# Nanobody design against a Magnetobacterium response regulator receiver protein

Target, the response regulator receiver protein from Magnetobacterium: MATKQMFVCCRKAIYQQLSLILKEYNKQIEVRYFGRTLELEEAIQRHEECCMLMLDSLMEKRPIFEFAKQLKQDCPDINTLLLVSSDATKDELVEVIEAKAVCGVLLIPFTSSQVEAYMTRICGVVNEETETPLHIKKIVTKK

Starting nanobody, numbered sequentially along the chain: QVQLVESGGGLVQPGRSLRLSCAASGYTIEFGPSAWYRQAPGKQRELVASILFSGKTDYADSVKGRFTISRDNGKNTVYLQMNSLKPEDTAVYYCNVGFEEYWGQGTQVTVSS

In silico complex, binder last:
């Protein structure tokens, strides 16, 4: 079974943070980083597939919300996780959610737990290192 | 529903120019890729020119310097300006959008004396 491929199209500083989290998945996921939307478009044009596309809404000052909406129309099987700043307008977010263009929205800044939840939900993979986390535990209350 | 309507084809003499238009409805040209393809009798359809959401253009070697793809987002229309036409440019030209998802019905271009 081939390793799942994941696409990340975002500003370099965001990828630096993401790559630290994503490297815990290196046995299950091959991550492709696109520093420019042009490179992402070329991969999609070649029919390259991914289990998830992490897409930075502030990439290159382009209308990424509209691009994501139309991309889902063009590629109905694509699973986009849209990275947004806290400054994103409510109207922009509502439009992409109502169009069902994205599988989720991730606020910047984000935590490893938030990213890991989407990795499980969208790509169906789990962090094999969760049993030895650096100061992060799942707390389960049980009698 | 996506619809693409090509126009601007015809019969012209070698060395002349034509401008093809592709008006889109149900698809926003600005927010995705567009391309022109052509198919001559007995040949496979080939990419002529493309323009991506990012604005990057690309051209087949046989048309570089003679053909220009552009778009007018206000009219939701993609253009192919074809200069210095040669008999070997004779083909049906097709508009495409959405990473090969949507196609027009094509417009004939014939370059002949």
């Amino acid at each position: 079974m081939a390793t799942k491929q994941m696409f990340v199209c975002c500003r370099k500083a965001i990828y630096q943070q993401l790559s630290l989290i994503l490297k815990e998945y290196n046995k299950q996921i091959e991550v492709r980083y696109f520093g420019r939307t042009l490179e992402l478009e070329e991969a999609i044009q070649r029919h390259e597939e991914c289990c998830m596309l992490m897409l930075d809404s502030l990439m290159e000052k382009r209308p990424i919300f509209e691009f994501a909406k139309q991309l889902k129309q063009d590629c109905p099987d694509i699973n986009t996780l849209l990275l947004v700043s806290s400054d994103a307008t409510k109207d922009e977010l509502v439009e992409v959610i109502e169009a069902k263009a994205v599988c989720g929205v991730l606020l910047i800044p984000f935590t490893s737990s938030q990213v890991e939840a989407y990795m499980t939900r969208i790509c169906g993979v789990v962090n094999e290192e969760t049993e030895t986390p650096l100061h992060i535990k799942k707390i389960v209350t049980k009698k | 529903q996506v619809q693409l309507v090509e126009s601007g084809g015809g019969l012209v003499q070698p060395g002349r120019s034509l401008r093809l238009s592709c008006a889109a409805s149900g698809y926003t040209i600005e927010f995705g890729p567009s391309a022109w393809y052509r198919q001559a009798p007995g040949k496979q359809r080939e990419l002529v020119a493309s323009i991506l959401f990012s604005g990057k253009t690309d051209y087949a070697d046989s048309v570089k310097g003679r053909f220009t793809i552009s778009r007018d987002n206000g009219k939701n229309t993609v253009y192919l300006q074809m200069n210095s036409l040669k008999p070997e440019d004779t083909a049906v030209y097709y508009c495409n959008v959405g990473f090969e998802e949507y196609w027009g019905q094509g417009t004939q271009v014939t370059v002949s004396s």

None of these binders was made or assayed, so all structures and effects on binding are predictions.

## Trial 1: Tyr27Arg and Ser54Asp

Tyr27Arg in CDR1 with Ser54Asp in CDR2 was computed to be unfavorable against the starting nanobody, which remained the reference. Tyr27 had rested against target Gln70 and hydrogen-bonded to Asp74, while Ser54 had hydrogen-bonded to target Glu41 and Arg62. The variant could not be placed reliably, but an aspartate beside Glu41 may have been repelled.

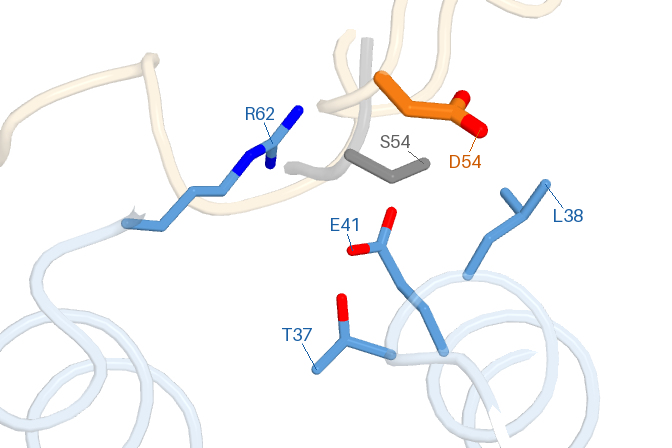
Ser54Asp beside target Leu38, Glu41 and Arg62, with the old side chain gray, the new one orange and target residues blue. These views use one predicted model apiece and draw its polar contacts as dashes; the description keeps to bonds found in a majority of the models.

## Trial 2: Phe31Tyr and Phe99Tyr

Phe31Tyr and Phe99Tyr together came out about level with the reference and were not kept. Phe31 in CDR1 had contacted target Pro63 and Glu66, and Phe99 in CDR3 had contacted target Ile44 and Gln45. Where the added hydroxyls sat was uncertain.

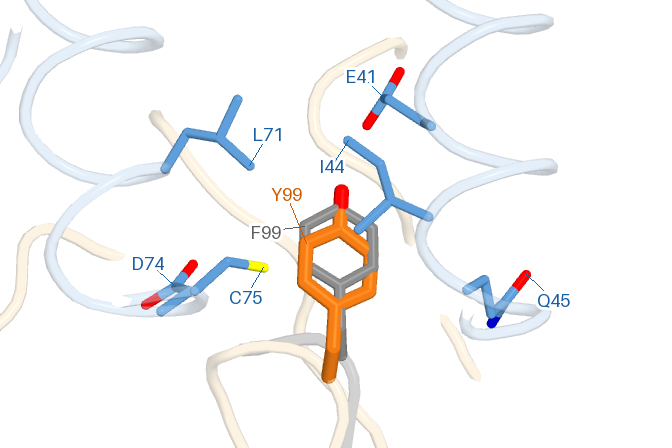
Phe99Tyr among target Ile44, Gln45, Leu71 and Asp74.

## Trial 3: Thr28Ser and Ser54Asn

The calculation disfavored Thr28Ser combined with Ser54Asn. Thr28 in CDR1 had formed a backbone hydrogen bond with target Gln70. No dependable structure emerged, though asparagine may have been too long to reproduce the serine's bonds to target Glu41.

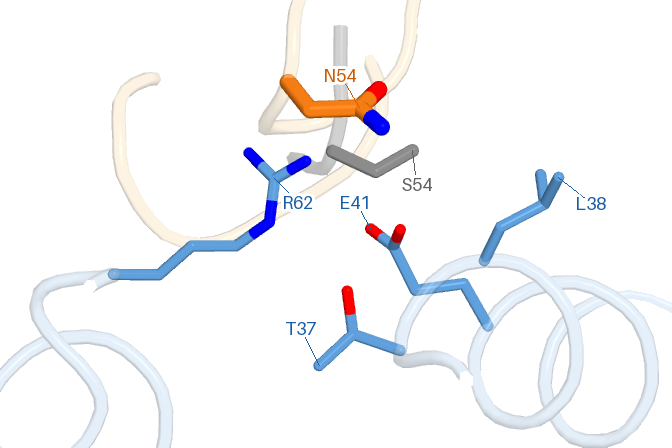
Ser54Asn overlaid on the reference pose, near target Glu41 and Arg62.

## Trial 4: Gly32Met

Gly32Met, in CDR1, came out behind in the prediction. The glycine had only grazed target Gln70, and the methionine's contacts were unresolved. The loop may need glycine's small size or backbone flexibility here.

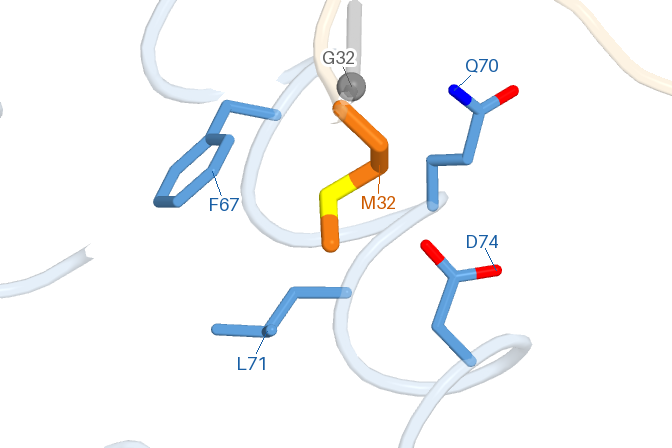
Gly32Met overlaid on the reference pose, near target Phe67, Gln70 and Leu71.

## Trial 5: Lys56Ser and Glu100Ala

Lys56Ser in CDR2 with Glu100Ala in CDR3 came out ahead in the prediction and became the reference. Position 56 gave up a salt bridge to target Glu42 and most of its contact with Leu38. Glu100 had hardly reached target His47, whereas Ala100 lay against Asp74.

Binder Phe99 gained packing against target Leu71 and Asp74 and a backbone hydrogen bond to Asp74, while binder Tyr27 lost its bond to that aspartate. Removing a negative charge near Asp74 plausibly let CDR3 settle closer, although neither replacement was tried alone.

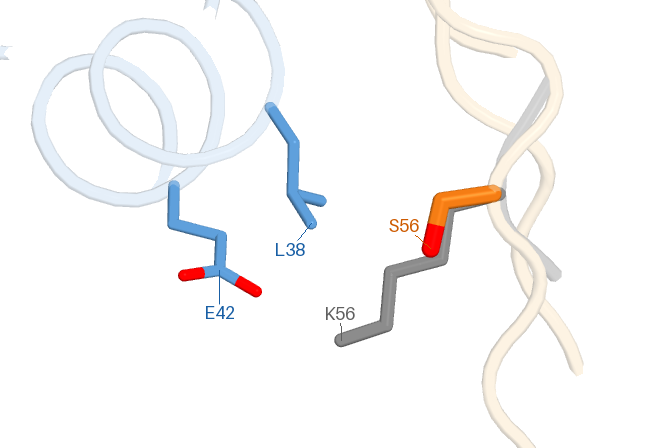
Lys56Ser beside target Leu38 and Glu42.

## Trial 6: Gly26Leu and Phe31Trp

The CDR1 pair Gly26Leu and Phe31Trp was strongly disfavored by the calculation. Gly26 had brushed target Gln73, while Phe31 had lain against target Pro63 and Glu66 with a backbone hydrogen bond to Gln70. Either bulkier residue could have crowded the loop, but the modelled complex was too uncertain to tell.

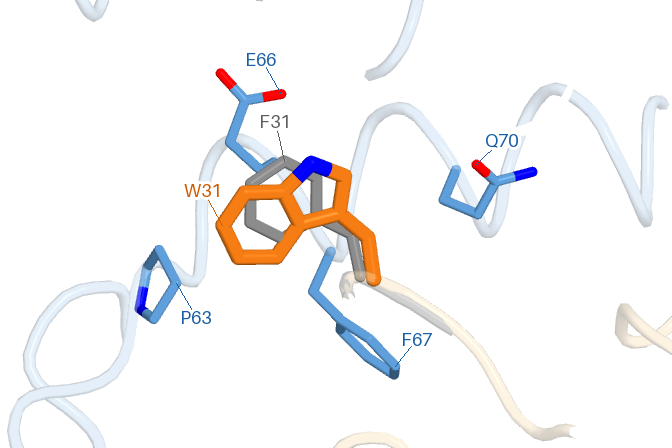
Phe31Trp beside target Pro63, Glu66, Phe67 and Gln70.

## Trial 7: Phe99Ile

On its own, Phe99Ile was computed to be unfavorable. In the reference, Phe99 nestled among target Ile44, Gln45, Phe67, Leu71, Asp74 and Cys75. Isoleucine had no reliable placement, but the result suggests that hydrophobicity without a broad, flat ring was insufficient.

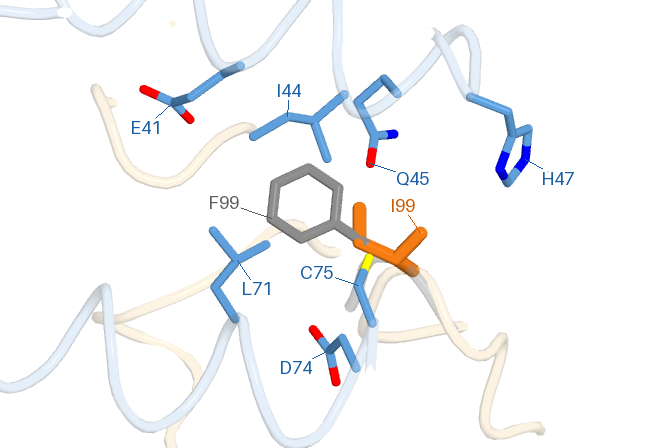
Phe99Ile among target Ile44, Gln45, Leu71 and Cys75.

## Trial 8: Phe99Arg

Phe99Arg fell behind the reference in the prediction. Arginine hydrogen-bonded to target His47 and touched Cys75, but gave up the ring's contacts with Ile44, Phe67 and Leu71. Binder Phe31 also lost its backbone bond to target Gln70, and binder Ala100 its contact with Asp74. The new polar interaction apparently could not repay the lost packing.

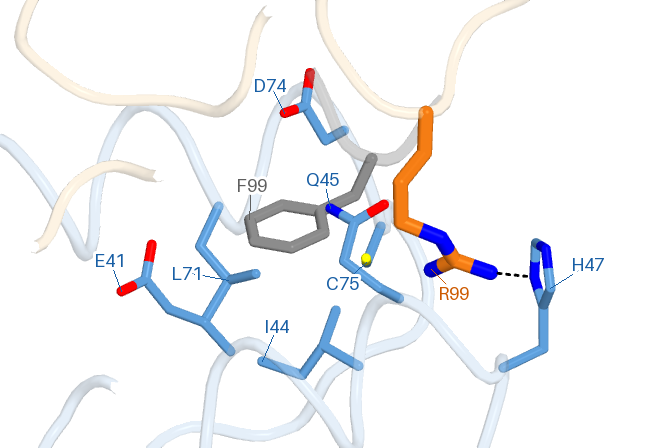
Phe99Arg among target Ile44, His47, Asp74 and Cys75.

## Trial 9: Pro33Leu and Ser54Trp

With Pro33Leu and Ser54Trp, the design came out far behind in the prediction. Pro33 in CDR1 had scarcely met target Gln45, and the variant's binding mode was unclear. Losing proline may have loosened CDR1, or tryptophan may not have fitted the serine's place by target Leu38, Glu41 and Arg62.

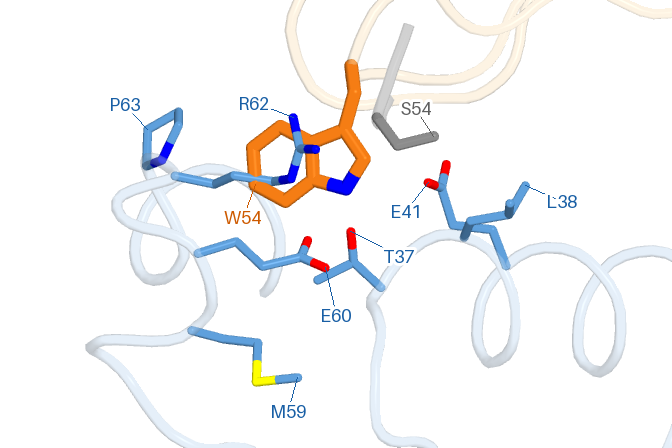
Ser54Trp overlaid on the reference pose, near target Leu38, Glu41 and Arg62.

## Trial 10: Ser54Lys and Phe99His

The calculation strongly disfavored Ser54Lys with Phe99His. No trustworthy contacts were available for either. Lysine could complement target Glu41 in charge but was perhaps too long for the site, while histidine offered target Ile44, Phe67 and Leu71 a smaller, more polar ring.

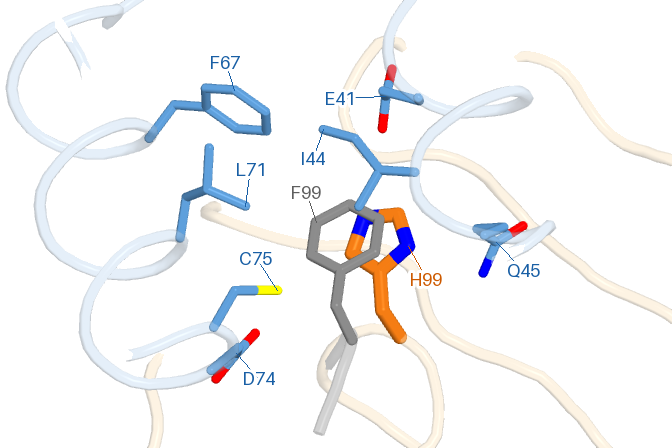
Phe99His overlaid on the reference pose, among target Ile44, Phe67 and Leu71.

## Trial 11: Phe53Asp and Ser56Ile

Phe53Asp and Ser56Ile, both in CDR2, were computed to be highly unfavorable together. Phe53 had packed against target Glu41, Arg62, Pro63 and Phe67, whereas Ser56 had only skimmed target Leu38. The new arrangement was unresolved, but trading that ring for a carboxylate near Glu41 was a plausible cost.

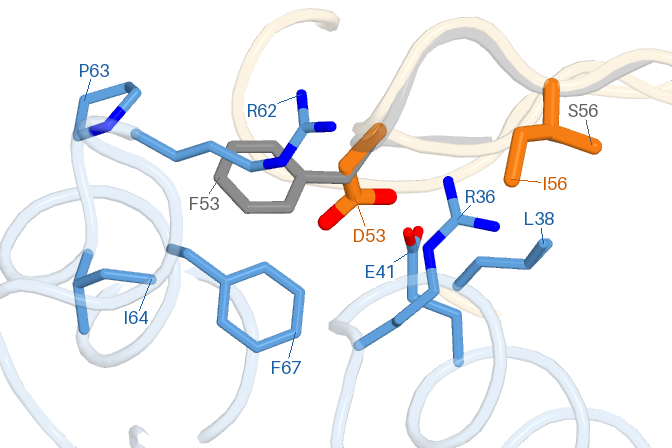
Phe53Asp and Ser56Ile overlaid on the reference pose, near target Leu38, Glu41, Pro63 and Phe67.

## Trial 12: Leu52Tyr

Leu52Tyr in CDR2 was strongly favored by the calculation and joined Ser56 and Ala100 in a new reference. Leucine had packed against target Glu41 alone, while tyrosine also reached Leu38, one helical turn away. This broader coverage seemingly outweighed the loss of a hydrogen bond from binder Ser54 to Glu41.

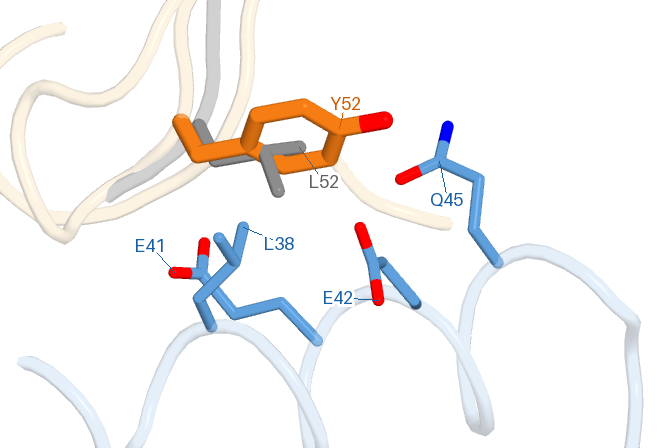
Leu52Tyr beside target Leu38, Glu41, Glu42 and Gln45.

## Trial 13: Thr28Leu and Ser56Asp

Thr28Leu with Ser56Asp came out far behind the new reference in the prediction. Leu28 kept the backbone hydrogen bond to target Gln70, and Asp56 lay against target Leu38 as the serine now did. These contacts did not explain the drop, though added negative charge near target Glu42 may have contributed.

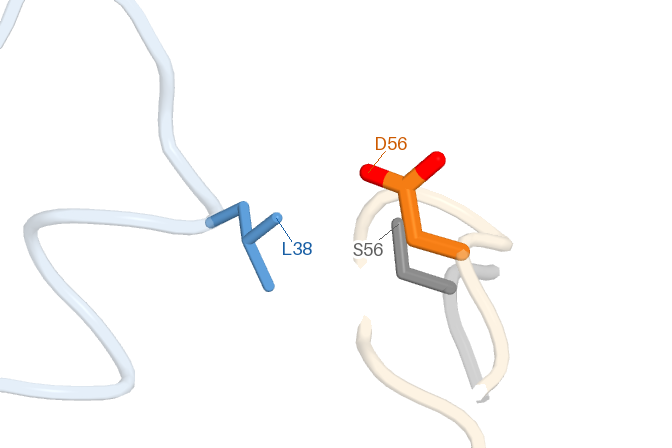
Ser56Asp beside target Leu38.

## Trial 14: Thr28Asp

Thr28Asp alone was computed to be highly unfavorable. Threonine's hydrogen bond to target Gln70 had involved the backbone, and the variant could not be positioned with confidence, so the cause remained unclear.

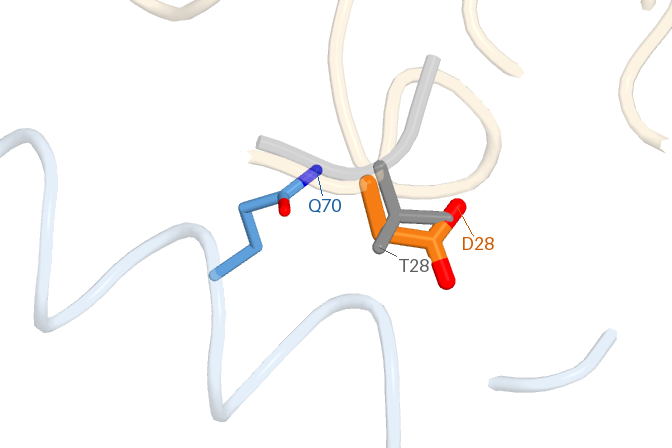
Thr28Asp overlaid on the reference pose, near target Gln70.

## Trial 15: Phe53Tyr

The prediction put Phe53Tyr far behind the reference. Tyrosine kept the backbone bond to target Glu41 and the contacts with Arg62 and Phe67, and it reached Thr37, but it no longer packed against Glu41, Pro63 or Ile64. Binder Thr28 also lost its bond to target Gln70. The site apparently accommodated a polar group poorly, even a single hydroxyl.

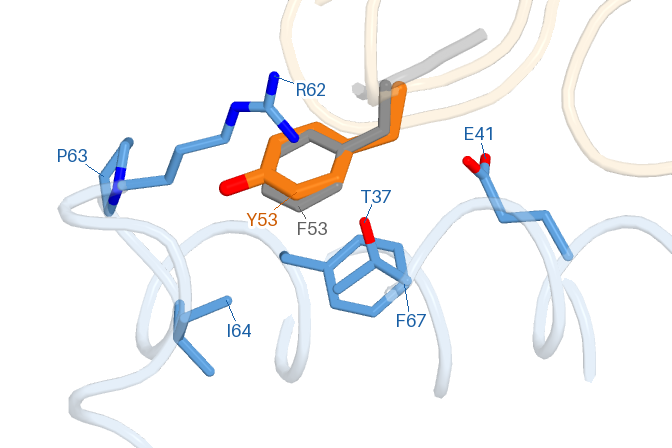
Phe53Tyr among target Thr37, Glu41, Arg62, Pro63, Ile64 and Phe67.

## Final design

The best design carried Leu52Tyr, Lys56Ser and Glu100Ala. It came out far ahead of the start in the prediction, with an interface modelled at moderate confidence.

Final sequence: QVQLVESGGGLVQPGRSLRLSCAASGYTIEFGPSAWYRQAPGKQRELVASIYFSGSTDYADSVKGRFTISRDNGKNTVYLQMNSLKPEDTAVYYCNVGFAEYWGQGTQVTVSS

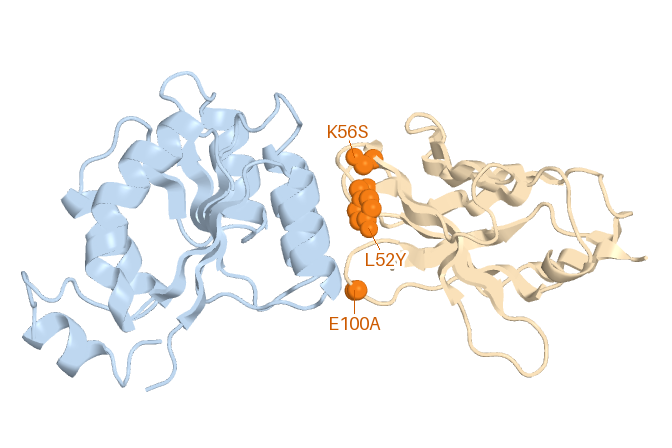
The final complex, with the target pale blue, the binder pale orange and the side chains changed from the start as orange spheres.

## What the target wants from a binder

The predictions favored three aromatic anchors on the binder: Tyr52 across target Leu38 and Glu41, Phe53 against target Pro63, Ile64 and Phe67, and Phe99 among target Ile44, Phe67 and Leu71. Position 53 did best with an unmodified phenyl ring. Position 99 appeared to tolerate tyrosine in a paired trial, but isoleucine and arginine were disfavored.

Around these anchors, the calculations favored small residues: Gly32, Ser54, and Ser56 together with Ala100. They also supported keeping binder Tyr27, Thr28 and Phe31 against target Gln70.

The predictions argued against adding acidic side chains opposite this carboxylate-rich surface, since every variant that introduced aspartate fell behind. Every larger residue at position 54 did too, although each was tried alongside another replacement.